# Fitting a nanobody to a four-helix bundle

How do you grip a row of helices on which greasy side chains sit among charged and polar ones? A binder has to cover the former while finding partners for the latter, since burying a polar group strips away its water. That was the problem posed by this target, a four-helix bundle protein from a bacterial candidate phylum.

Target sequence: MQFLNGFRKLIVWQEAHKLTVQIYKETAGFPKTELYGITNQLRRASSSIGAQIAEGSRMKTAAHRSVYYERAYASAAEVDNFLQLSLDLKYFRHENYENVLSAVNRVSYLLHQLIESLEK

Starting nanobody: QVQLQESGGGLVQAGGSLRLSCAVSGSTIIILSTGWYRQAPGKQREFVASIDIFGRIVYRDSVKGRFTISRDNAKNTVYLQMNSLKPEDTAVYYCNARIMYSIRVGGEYDYWGQGTQVTVSS

In silico complex, binder last:
């Protein structure tokens, strides 16, 4: 039985992975007092998106895949939440925040479309 | 081909108002966000306001309460209503759009208008 590396071919996984890398880069400049606070939360939530997509891609039914993609969608909302908090605490310049938010919106839009396609 | 067409700039006295418009044209695009940036002579371009695909609105602190961003999705047009204008608002205002061409390609493309001058006299 040949193993197919299917999740890495999904555009939404590729975009989620890029977002996670970007989050690690941006949070590297956050105050050290946040290492186990907002920094940890952003890194956990963003990496969870790709992980849930990868797990879902191994499910045999559309219903099972949808459960994991919904969890990925929820993790993207967590990233959005902590990004807003980071902006309000002045950990981001507006320009950097806009760049990361755009990546979150792209991932969220793609997940929404993927989930809708499974409900048909 | 994606194009941004700005309008509405001009000269106005302090305390006055202007309304900027930016129409985004192009076939088969997903607009992730639209917004406004500005650049005064000798300064870096700075963020003013944005509205994203989910309706999230963000303002630069110095314009909050005076400027209002809105959009018309049917026309792919974003507006910036600028009230209580101050001389320090004098700048070239640039429309920005961040787009994705298709869900099959992903990625993000950043487009800018040519700019429209806003001059606020004291």
């Amino acid at each position: 039985m040949q193993f197919l590396n299917g999740f890495r071919k999904l555009i939404v996984w590729q975009e989620a992975h890029k977002l996670t890398v970007q989050i690690y880069k941006e949070t590297a400049g956050f105050p050290k007092t946040e290492l186990y606070g907002i920094t940890n939360q952003l890194r956990r939530a963003s990496s969870s998106i790709g992980a849930q997509i990868a797990e879902g891609s191994r499910m045999k039914t559309a219903a099972h895949r949808s459960v994991y993609y919904e969890r990925a969608y929820a993790s993207a909302a967590e990233v959005d939440n902590f990004l807003q908090l980071s902006l309000d605490l002045k950990y981001f310049r507006h320009e950097n925040y806009e760049n990361v938010l755009s990546a979150v919106n792209r991932v969220s839009y793609l997940l929404h479309q993927l989930i809708e396609s499974l409900e048909k | 081909q994606v194009q941004l067409q700005e309008s509405g700039g001009g000269l106005v006295q302090a305390g006055g108002s202007l309304r900027l418009s930016c129409a985004v044209s192009g076939s088969t695009i997903i607009i992730l966000s639209t917004g406004w940036y500005r650049q005064a002579p000798g300064k870096q371009r700075e963020f003013v306001a944005s509205i994203d695909i989910f309706g999230r609105i963000v303002y630069r602190d110095s314009v909050k309460g005076r400027f209002t961003i809105s959009r018309d999705n049917a026309k792919n047009t974003v507006y910036l209503q600028m009230n209580s204008l101050k001389p320090e608002d004098t700048a070239v205002y640039y429309c920005n759009a961040r787009i994705m061409y298709s869900i099959r390609v992903g990625g993000e493309y950043d487009y800018w208008g040519q700019g429209t001058q806003v001059t606020v006299s004291s």

All structures and changes in binding below were computed, not measured. Numbering runs sequentially along each chain, without an antibody scheme. Each mutant was compared with the incumbent, the best design up to that point.

## 1. R98N

The binder's Arg98, in CDR3, packed against target Glu98 and Asn99 and hydrogen-bonded to the latter. Predicted binding after R98N fell sharply, and no reliable pose emerged. Asparagine probably lacked the reach and positive charge that suited arginine to this acidic neighbourhood.

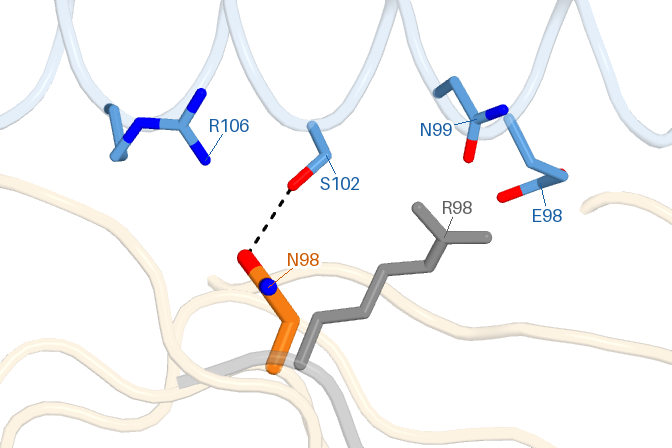
R98N near target Glu98, Asn99, Ser102 and Arg106, with the old side chain gray, the new one orange and the target's residues blue. In every panel, a dashed line is a polar contact in that particular model; some don't hold up in repeat predictions, and the text doesn't count them.

## 2. D52E

In the binder's CDR2, Asp52 hydrogen-bonded to target Asn105. D52E greatly weakened predicted binding, leaving the complex without a trustworthy model. The charge was the same, so the extra methylene may have pushed the carboxylate into a space too tight for it.

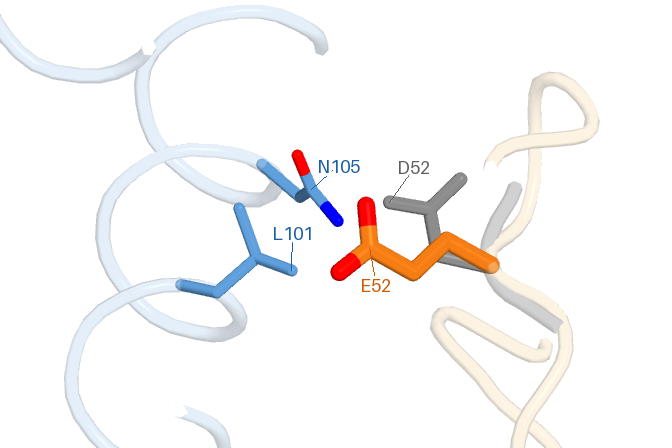
D52E laid onto the earlier pose, beside target Leu101 and Asn105.

## 3. G107T

The binder's Gly107, in CDR3, made a backbone hydrogen bond to target Glu15. Carrying G107T, the modelled complex appeared far less stable than the incumbent and could not be placed with confidence. Glycine allows backbone angles that β-branched threonine resists, and the loop may have needed them to meet Glu15.

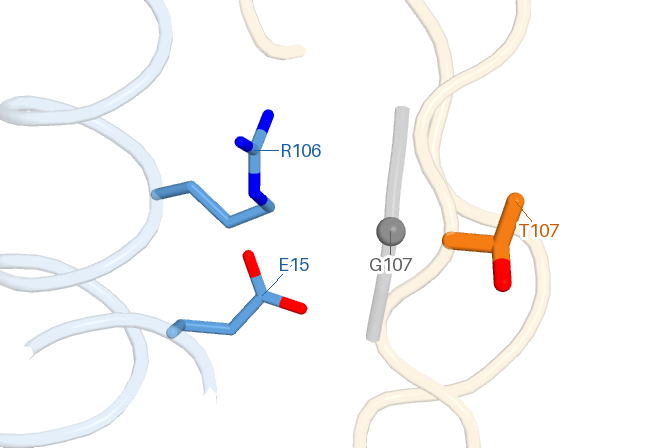
G107T with target Glu15 and Arg106.

## 4. D52S

This mutant returned to the binder's Asp52, the hydrogen-bond partner of target Asn105. In the D52S variant, the predicted hold on the target was stronger, and it became the incumbent.

Serine only grazed Asn105, while the binder's Arg56 lost its salt bridge to target Asp80 and settled against Gln84. Read alongside D52E, this suggested that a small, neutral side chain fitted better than a carboxylate, even at the price of a hydrogen bond.

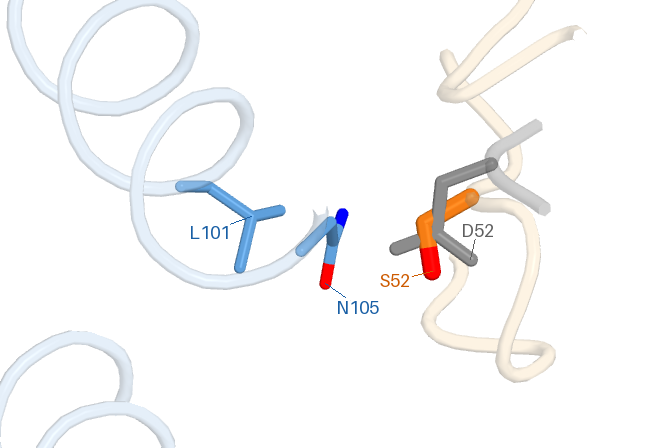
D52S beside target Leu101 and Asn105.

## 5. I30G

The binder's Ile30, in CDR1, rested against target Tyr109. The computed effect of I30G on binding was strongly unfavorable, with no convincing pose. Removing the side chain presumably took hydrophobic cover from the tyrosine ring and may also have loosened the loop.

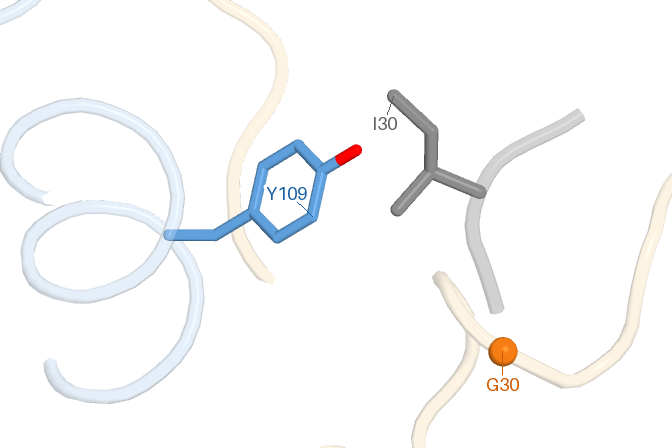
I30G laid onto the earlier pose, next to target Tyr109.

## 6. I57L

Ile57, in the binder's CDR2, had no persistent contact with the target. I57L roughly matched the incumbent in the predictions and was not kept. Leucine also stayed clear, although the binder's Phe47 gained packing against target Glu95. Swapping isomers away from the contact surface apparently mattered little.

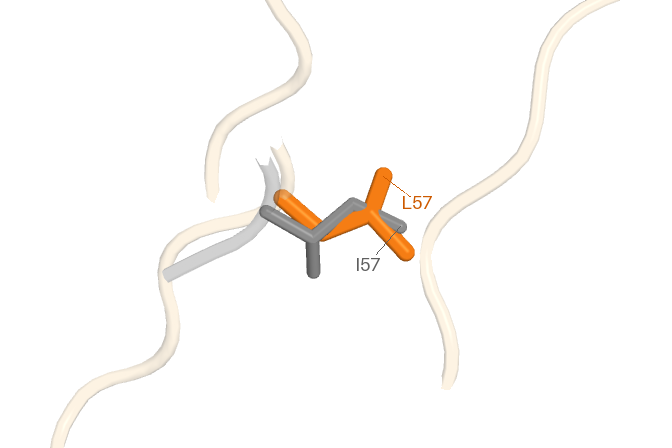
I57L, with no target residue close enough to draw.

## 7. I103L

The binder's Ile103, in CDR3, packed against target Tyr109 and Leu110. Predicted binding after I103L was essentially unchanged, so isoleucine stayed. Leucine preserved both contacts and also reached target Gln113, but that addition brought no evident benefit.

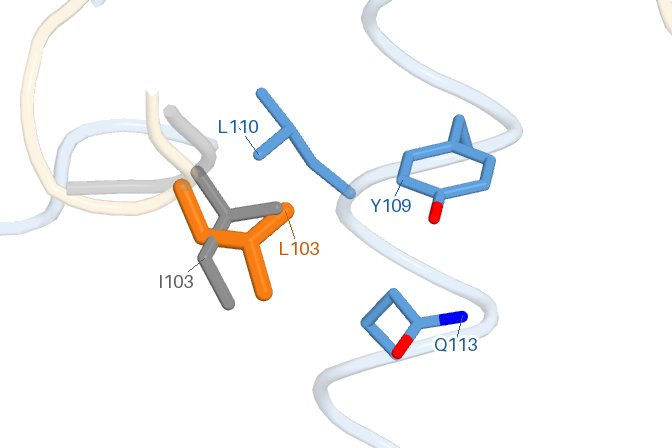
I103L with target Tyr109, Leu110 and Gln113.

## 8. V105I

Val105, in the binder's CDR3, only brushed target Ile11. V105I left computed binding about as it was, and the incumbent stood. Isoleucine made the same glancing contact, so one more carbon was probably too little to build real packing.

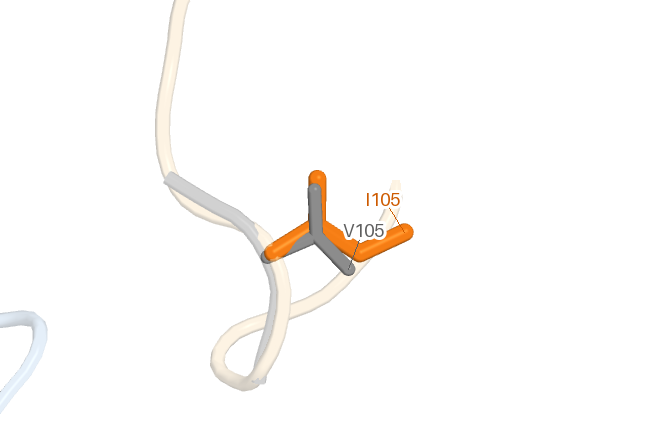
V105I, with no target residue near enough to show.

## 9. G106K

The binder's Gly106, also in CDR3, lightly touched target Ile11 and Glu15. With G106K, the modelled complex appeared much less stable than the incumbent, and its pose was uncertain. Lysine could in principle have paired with Glu15, but its bulk may have crowded the helix, or the turn may have required glycine's flexibility.

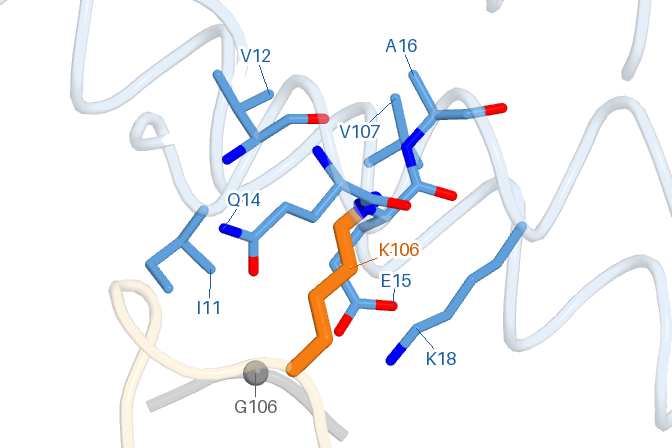
G106K laid onto the earlier pose, among target residues including Ile11, Gln14, Glu15 and Lys18.

## 10. I103N

Here the binder's Ile103, which lay against target Tyr109 and Leu110, became polar. In the I103N variant, the predicted hold was about the same, and the substitution was not adopted.

Asparagine made no lasting target contact, while the binder's Val105 now packed against target Ile11. That may have compensated, or position 103 may simply have contributed little, as the leucine result also allowed.

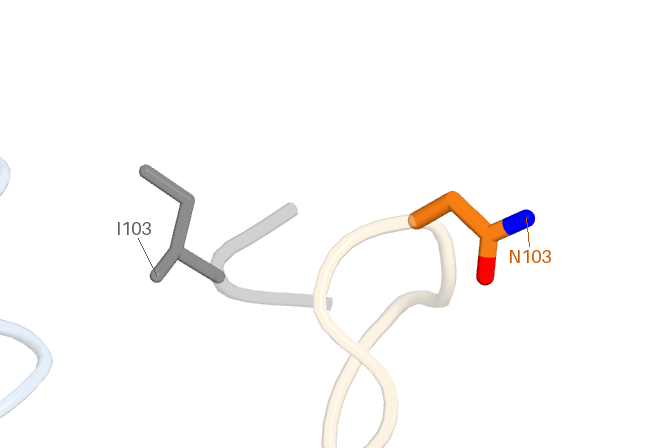
I103N with the old binder laid onto the new pose and no target residue close enough to draw.

## 11. Y59I

Tyr59, in the binder's CDR2, made only slight contact with target His94. The computed effect of Y59I was negligible, and tyrosine was retained. Isoleucine skimmed His94 in the same way, suggesting that the aromatic ring was not essential.

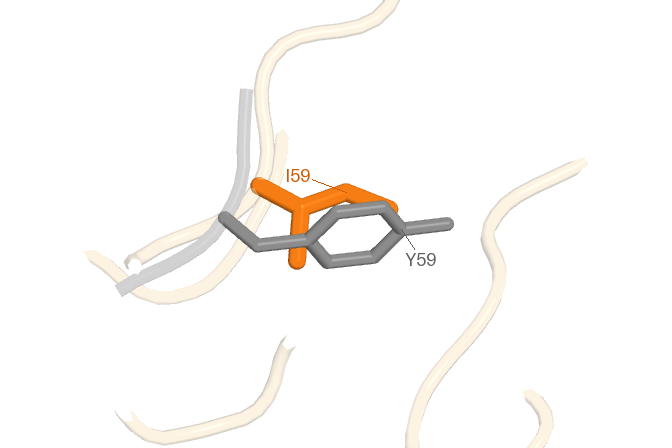
Y59I, with no target residue within drawing range.

## 12. R98T

This substitution replaced the binder's Arg98, which lay against target Glu98 and hydrogen-bonded to Asn99. R98T fell far below the incumbent in predicted binding and yielded no dependable pose. Like asparagine, threonine is short and neutral. Both results pointed to a need for arginine's length, its charge, or both.

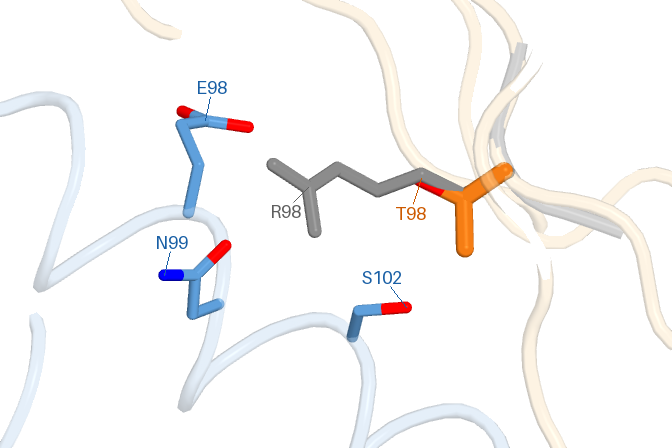
R98T laid onto the earlier pose, near target Glu98, Asn99 and Ser102.

## 13. Y109E

The binder's own Tyr109, in CDR3, had no consistent contact with the target. Predicted binding after Y109E improved, making this mutant the incumbent. Glutamate made no steady contact either, so the contacts did not explain the gain. A change in loop shape or long-range electrostatics was possible, but speculative.

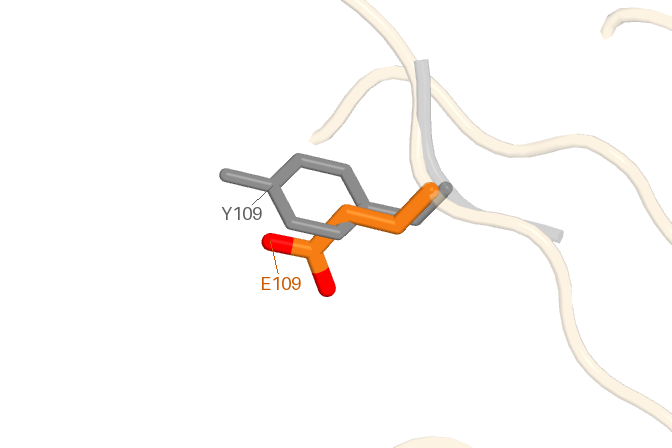
Y109E in the binder, with no target residue close enough to draw.

## 14. Y101P

Tyr101, in the binder's CDR3, lacked any stable target contact. Y101P strengthened predicted binding and was carried forward. Proline also stayed off the target, although the binder's Arg56 regained packing against target Leu101. Because proline restricts the backbone, it may have steadied the loop beside the binder's Met100, which lay across target Arg106, Tyr109 and Leu110.

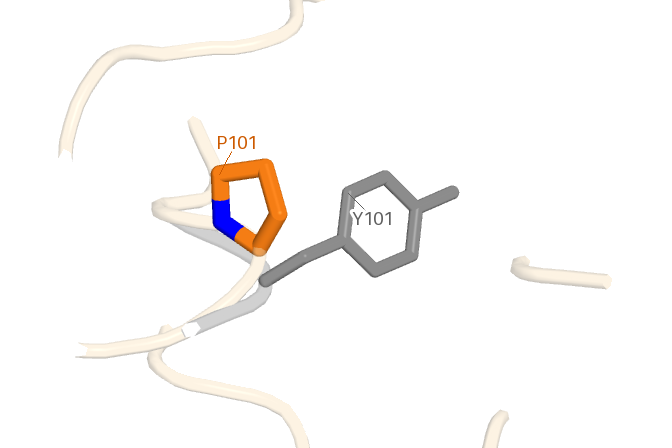
Y101P, with no target residue near enough to show.

## 15. I53V

The binder's Ile53, in CDR2, packed against target Asn105 and Tyr109. Carrying I53V, the modelled complex appeared less stable than the incumbent, so isoleucine remained.

Valine lost the Asn105 packing and scarcely reached Tyr109. The binder's Arg56 recovered its salt bridge to target Asp80, and its Arg98 packed against target Ser102, but these apparently did not make up for the missing carbon.

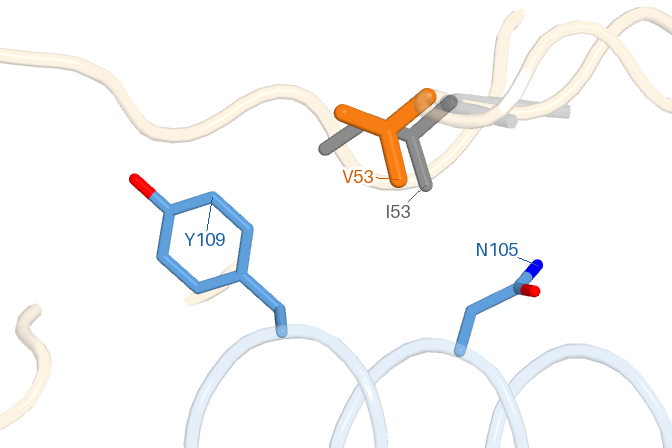
I53V beside target Asn105 and Tyr109.

## The resulting design

The best design carried D52S+Y101P+Y109E. Its predicted binding was far better than the starting nanobody's, and its interface was modelled with confidence.

Final sequence: QVQLQESGGGLVQAGGSLRLSCAVSGSTIIILSTGWYRQAPGKQREFVASISIFGRIVYRDSVKGRFTISRDNAKNTVYLQMNSLKPEDTAVYYCNARIMPSIRVGGEEDYWGQGTQVTVSS

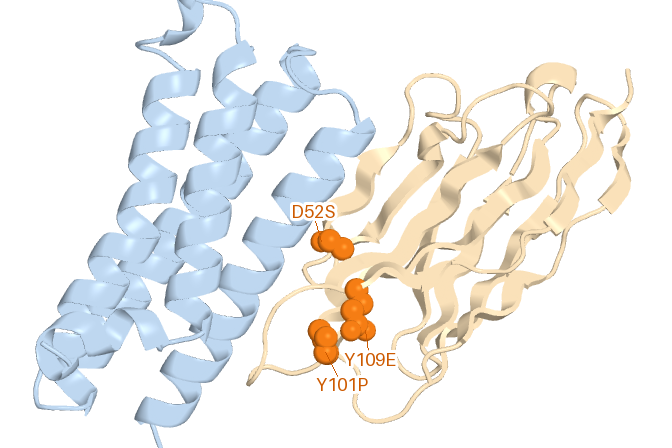
The final complex, with the target pale blue, the binder pale orange and the side chains that differ from the start shown as orange spheres.

## What this target wants from a binder

The predictions favored hydrophobic cover around target Tyr109, supplied by the binder's Ile30, Ile53, Phe54 and Met100. Trimming position 30 or 53 was costly, whereas position 103 tolerated even a polar residue. They also favored a long, positive Arg98 facing target Glu98 and Asn99, a small neutral residue at binder position 52, and glycines at 106 and 107 near target Glu15.

Other contacts persisted but were never tested by substitution. The binder's Phe47 lay against target His94 and Glu98, and its Leu32 against Arg106. Its Ser50 and Arg56 hydrogen-bonded to target Glu98 and Tyr97 respectively, while its Asp61 and Glu108 formed salt bridges with target Lys90 and Arg106.

Away from the contact surface, the models preferred proline at binder position 101 and glutamate at 109, for uncertain reasons. They argued against shortening the binder's Arg98, lengthening the acid at 52, adding bulk to the glycine pair, or thinning the packing around target Tyr109.